# Designing a minibinder against a Bacillales nucleotidyltransferase domain protein

The target is a polymerase beta nucleotidyltransferase domain-containing protein from Bacillales.

Target sequence: MKDERREQLLKQLRGIVTDVLDSENVQVYLFGSWARKEEKGSSDIDIAINPGDGEISPKKWLELLEKVEESTIPYNADIVDMKKVNVKLGESIKREGILWKDFKNE

Starting binder: SRRERRRRIAEYRSQAPRVAAIVRRKERRYRRKRRRARDYFGDDDERAEARRAMLGTLRELVLRFVLLAIEVALQQ

Co-folded model of the target and the binder:
Amino acid sequence: MKDERREQLLKQLRGIVTDVLDSENVQVYLFGSWARKEEKGSSDIDIAINPGDGEISPKKWLELLEKVEESTIPYNADIVDMKKVNVKLGESIKREGILWKDFKNE
Amino acid sequence: SRRERRRRIAEYRSQAPRVAAIVRRKERRYRRKRRRARDYFGDDDERAEARRAMLGTLRELVLRFVLLAIEVALQQ
């Protein structure tokens, strides 16, 4: 039953994030304890965005952050830009992260 | 036009406080969690880096919205 609730929460969050970013050419990863199935009752949900060679506008960032803050998800979600994390975390996200959205094919 | 320029300035100026409100909420949340984690030897490196990156993004967004408003104001 915990697994069903966990999966419903992550599906809801994934839906919010990928809908806001649907037009963007970015990767989206779930990482951290939730990706490793090691989350505790108060663990933050960690999401990374890899814009590759592009970028996300300030307005789009604000839209994303507000949609997540306004959601009914009862956990804090942190959304990091992979361009702004140290090398160690960037490598960990690529190694252990769960890909929620990939770059668009041309 | 002068009216369109004023509208863009107002738009950017209204967005910075919205980001700042998110910053304050995040900072309160992180302070609470740091206090709770103290007995377990604090945050690990991954969480500390994620927290720093999140706050850095938010603070940069505040600055970028302020600067965008100034840039439009200076264009005439």

All structures and outcomes here reflect a computed view of the interface, and none is a laboratory measurement.

## Polar contacts on helix 1 and packing on helix 2

Y30V is expected to hurt badly. The binder's Tyr30, on helix 1, lies against the target's Asp78 and hydrogen-bonds to it. Valine, probably too short to reach, finds no lasting partner, and binder Thr57 also loses contact with target Trp61. The starting design remains the template, the best design so far on which each mutant is built.

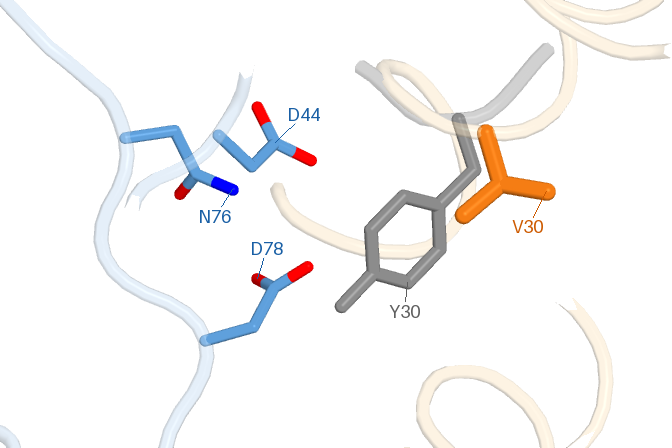
Y30V near target Asp44, Asn76 and Asp78, with the old side chain gray, the new one orange and target residues blue. Each close-up shows one of several predicted models, with close polar atoms joined by dashes; only those that persist from model to model count as bonds in the text.

K26V with K33N is strongly disfavored by the calculation. Binder Lys26 forms salt bridges with target Glu69 and Asp78 and hydrogen-bonds to Asn76 and the Ala77 backbone. Binder Lys33 engages target Asp44 and the Ser42 backbone. The mutant cannot be placed reliably, which suggests that this acidic surface needs at least one of the lysines.

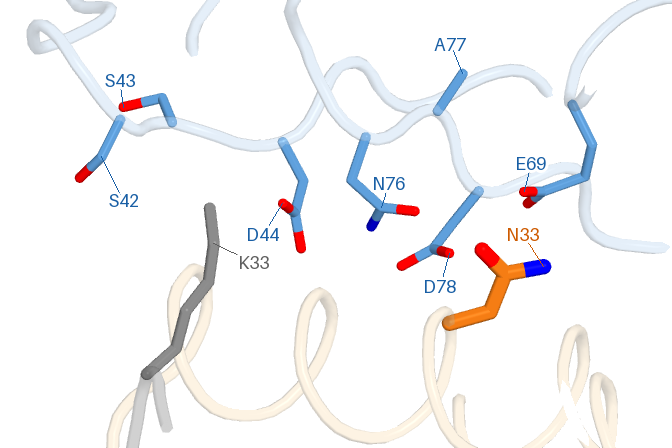
K33N overlaid on the template's pose, with target residues including Ser42, Ser43 and Asp44.

With E60D and F65M, the modelled interface deteriorates. On helix 2, Asp60 keeps the glutamate's salt bridge to target Lys84. Binder Phe65 rests on target Pro58, Lys59 and Leu62, whereas methionine misses Lys59. Losing the ring may be the cost, but neither change is tested alone.

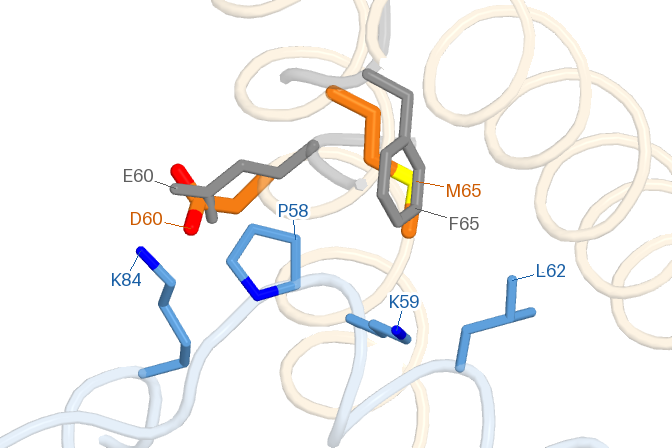
F65M and E60D with target Pro58, Lys59, Leu62 and Lys84.

Combining Y30F and E49N is predicted to destabilize the complex severely. Phenylalanine lacks the hydroxyl that bonds to target Asp78. Asparagine shortens binder Glu49, which touches target Asn86 and Leu89 and bonds to the Asn86 backbone. No dependable binding mode emerges, and either change could be responsible.

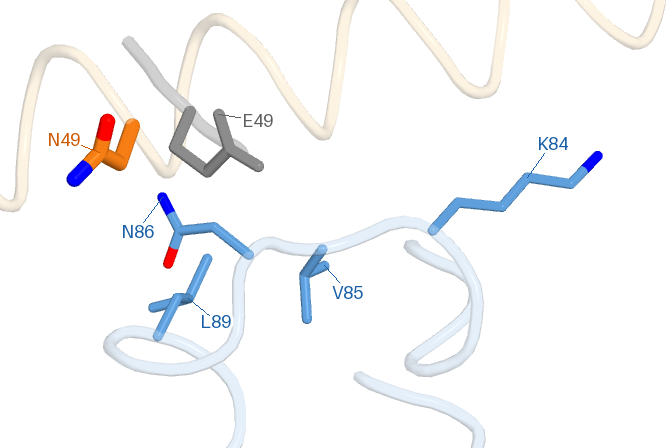
E49N beside target Lys84, Val85, Asn86 and Leu89.

K26Q plus K33M is expected to hurt greatly, again leaving the binder's position uncertain. Both replacements are long and flexible, but neither can form the lysines' salt bridges. Together with the earlier lysine mutant, this suggests that length does not substitute for positive charge. The template is still the starting design.

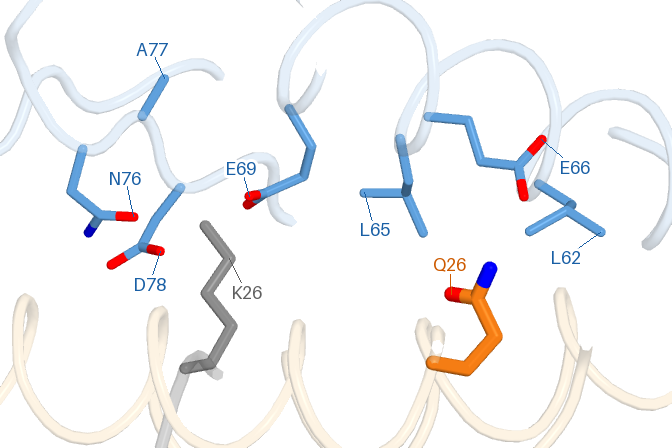
K26Q overlaid on the template's pose, with target residues including Glu69, Asn76, Ala77 and Asp78.

## The target's Lys59–Leu62 patch and the charged contacts beyond it

Q15M is favored by the calculation. Binder Gln15 touches only target Leu62, while methionine also reaches Lys59. A flexible nonpolar side chain plausibly suits a surface made of leucine and the hydrocarbon stem of lysine. Elsewhere, binder Arg52 gains a hydrogen bond to the target's Lys84 backbone. This mutant becomes the template.

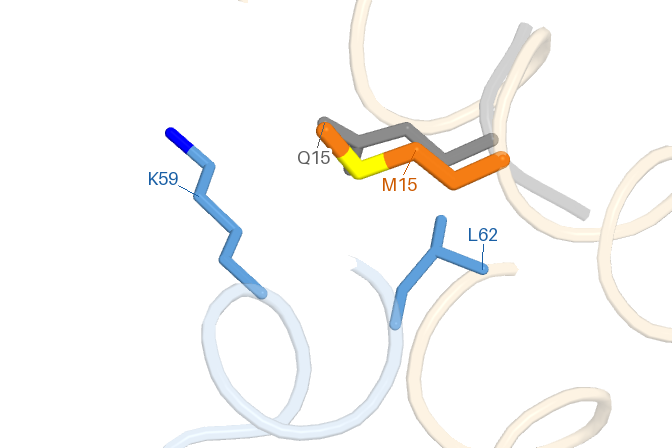
Q15M with target Lys59 and Leu62.

The pair K33F and F65Y makes the modelled interface deteriorate sharply. Binder Lys33 hydrogen-bonds to target Ser42 in this template, and phenylalanine only grazes that residue. Binder Tyr65 bonds to the backbone of target Pro58 and Lys59 but stops packing against Lys59, as does binder Tyr12. The new hydrogen bonds apparently do not repay the combined losses.

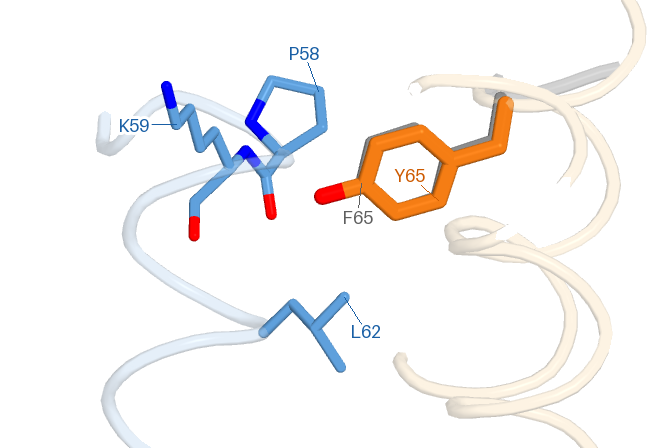
F65Y with target Pro58, Lys59 and Leu62.

F41H with E46L is predicted to make little difference. The binder's loop residue Phe41 has no steady partner, and histidine merely brushes target Arg36 and Glu38. Binder Leu46 gives up the glutamate's salt bridge to target Arg36 and hydrogen bond to Ser92, keeps Leu89 and adds Lys88. Packing may offset the lost polar contacts. Neither change is kept.

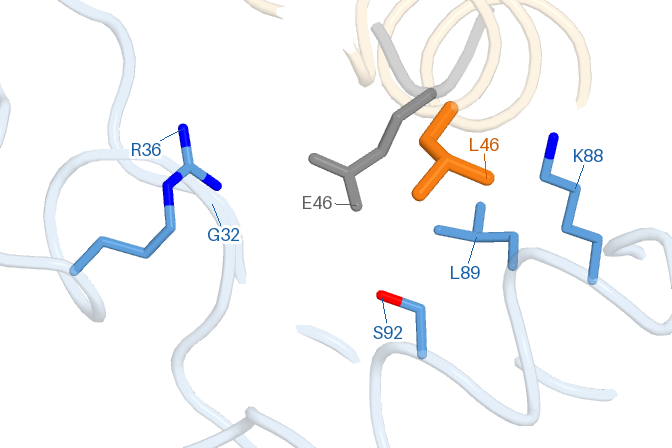
E46L among target Arg36, Lys88, Leu89 and Ser92.

F65W alone is heavily disfavored. Tryptophan retains target Pro58 and Lys59 but loses Leu62. The binder's Tyr12, Arg29 and Arg52 also lose contacts, although its Ile22 gains some. The larger ring seems to shift the fit, and all the replacements tried here are consistent with a site shaped for phenylalanine.

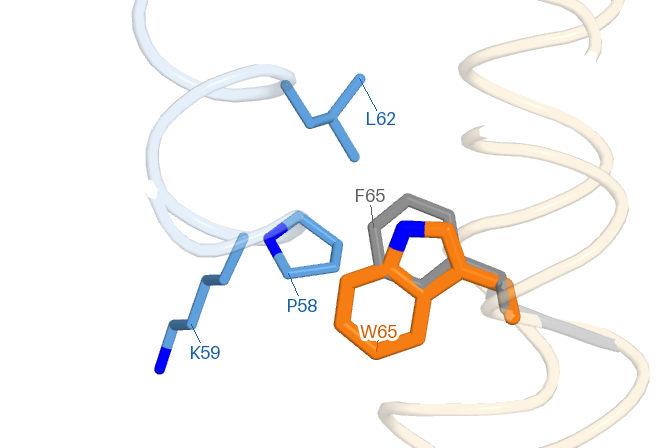
F65W with target Pro58, Lys59 and Leu62.

R47H and R51H together leave the modelled interface about as good as before and are not adopted. Binder Arg47 forms a salt bridge with target Asp46 and binder Arg51 skims target Asp44, while the histidines make only glancing contacts. Binder Tyr30 also lets go of target Asp78, so losing that contact cannot fully explain the Y30V result.

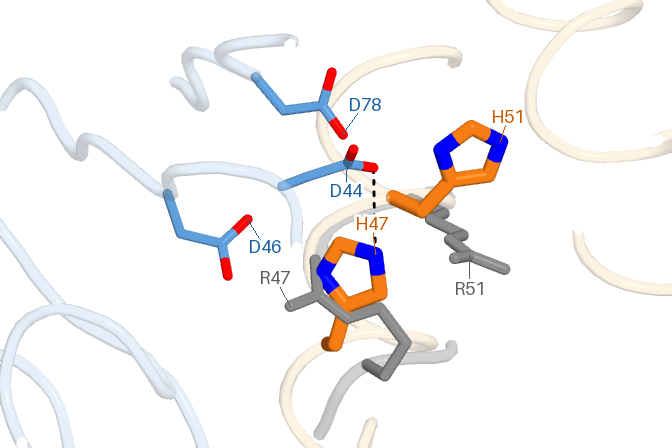
R47H and R51H near target Asp44, Asp46 and Asp78.

R18L is predicted to destabilize the complex greatly. Binder Arg18 forms a salt bridge with target Glu66, and with leucine there the binder has no reliable placement. Because this is a single change, it points fairly directly to that charge pair as an anchor.

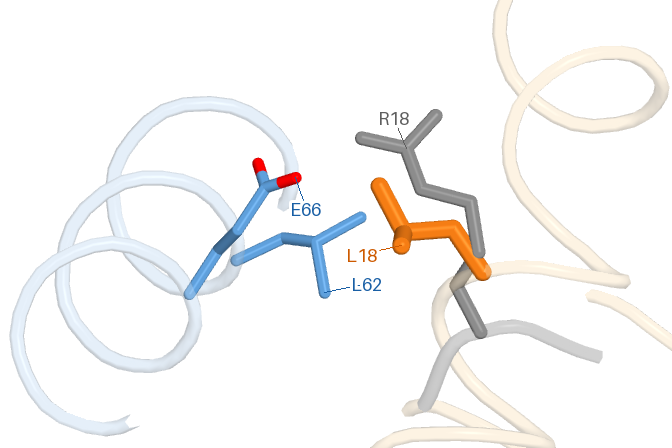
R18L near target Leu62 and Glu66.

## Along helix 2

The modelled interface improves with A50T and R51Q. Threonine sits against target Phe31 as alanine does, while glutamine drops the arginine's faint contact with target Asp44. Binder Glu46 also ends up near target Asp46, normally an unfavorable pairing. These contacts do not explain the gain, and neither change can be credited alone. Both enter the template.

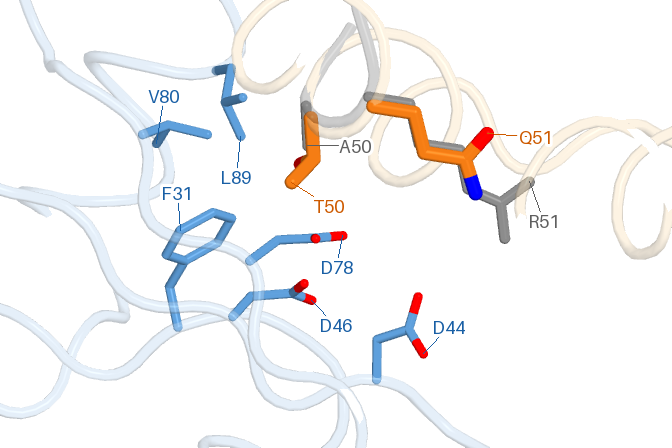
A50T and R51Q with target residues including Phe31, Asp44 and Asp46.

E49I is expected neither to help nor to hurt. Isoleucine keeps the packing against target Asn86 and Leu89 without the glutamate's hydrogen bond to the Asn86 backbone. That bond appears dispensable, though new contacts from binder Ala53, Met54 and Thr57 may compensate. The template keeps Glu49.

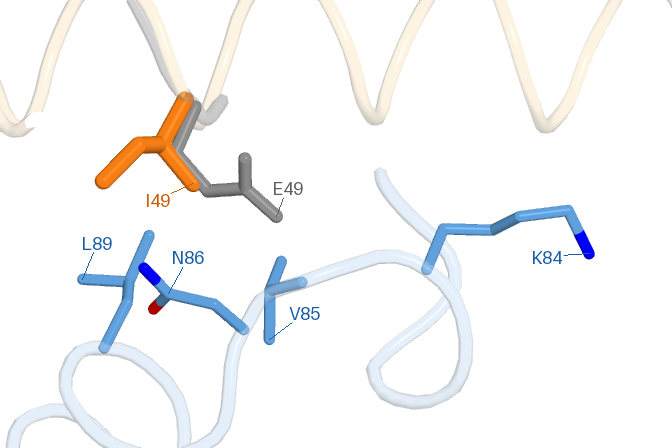
E49I beside target Lys84, Val85, Asn86 and Leu89.

The calculation is essentially indifferent to R64Q. Arginine and glutamine both lie against target Pro58, so this contact probably needs no charge. The template stays as it is.

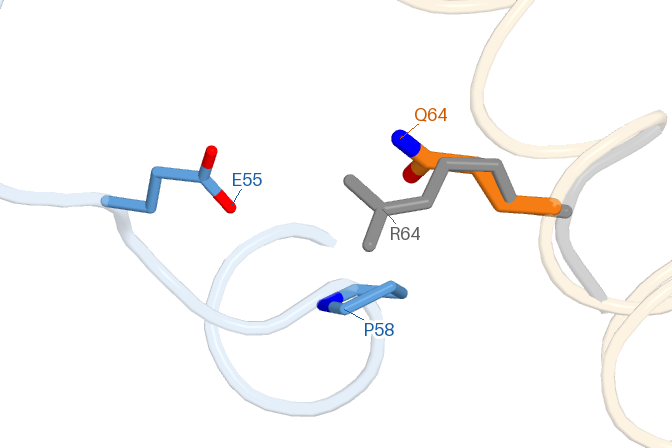
R64Q near target Glu55 and Pro58.

## Small nonpolar contacts and the target's Ser42–Asp44 loop

V19A with A53S is expected to hurt. Binder Val19 sits against target Leu62, which alanine hardly reaches. Binder Ala53 rests on target Val80, whereas serine only skims Val80, Lys84 and Val85. Both nonpolar contacts loosen, and either could account for the decline.

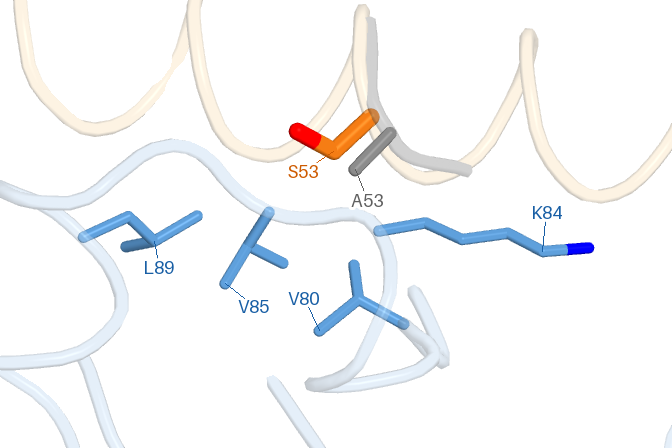
A53S among target Val80, Lys84, Val85 and Leu89.

R29M leaves predicted stability roughly unchanged and is not carried forward. Methionine preserves the contact with target Asn76 but loses the arginine's salt bridge to Asp44 and its bond to the Ser42 backbone. Binder Arg47 picks up a salt bridge to target Asp44, which may cover the loss.

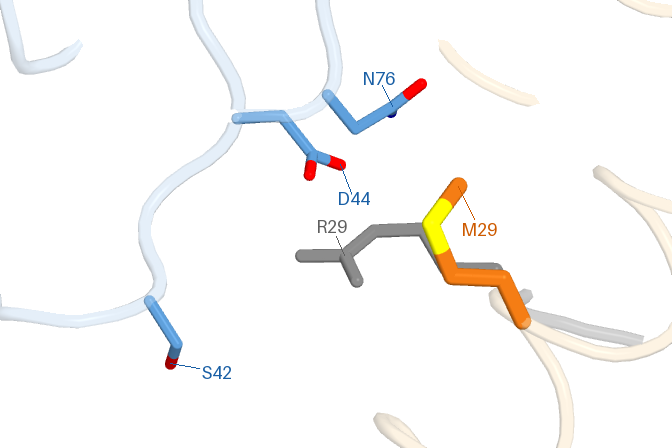
R29M with target Ser42, Asp44 and Asn76.

## What this target wants from a binder

The best design overall carries Q15M, A50T and R51Q, and its confidently modelled interface is favored over the starting one.

Best design: SRRERRRRIAEYRSMAPRVAAIVRRKERRYRRKRRRARDYFGDDDERAETQRAMLGTLRELVLRFVLLAIEVALQQ

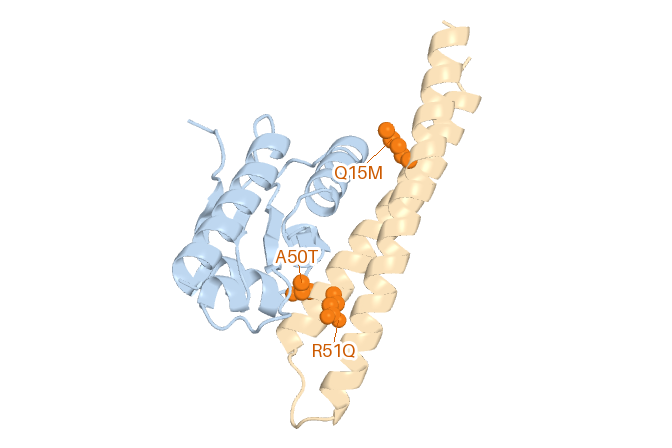
The whole final complex, with the target pale blue, the binder pale orange and the side chains from Q15M, A50T and R51Q as orange spheres.

The predictions favor positive charge on helix 1 facing the target's acidic residues. Binder Arg18 opposite target Glu66 is the clearest case. The binder's Lys26 and Lys33 also look worth keeping, though neither is changed alone, and its Tyr30 is best left in place beside target Asp78.

Against target Pro58, Lys59 and Leu62, the calculation prefers nonpolar side chains of matching size: the binder's Met15, Phe65 and probably Val19. Elsewhere on helix 2, it favors Thr50 and Gln51 as a pair, and perhaps a small nonpolar residue at position 53.

Binder positions 29, 41, 46, 47, 49 and 64 tolerate the replacements tried, so not every salt bridge matters equally. The predictions argue against stripping the charge from Arg18 or the lysine pair, shrinking Tyr30 to valine, or enlarging Phe65.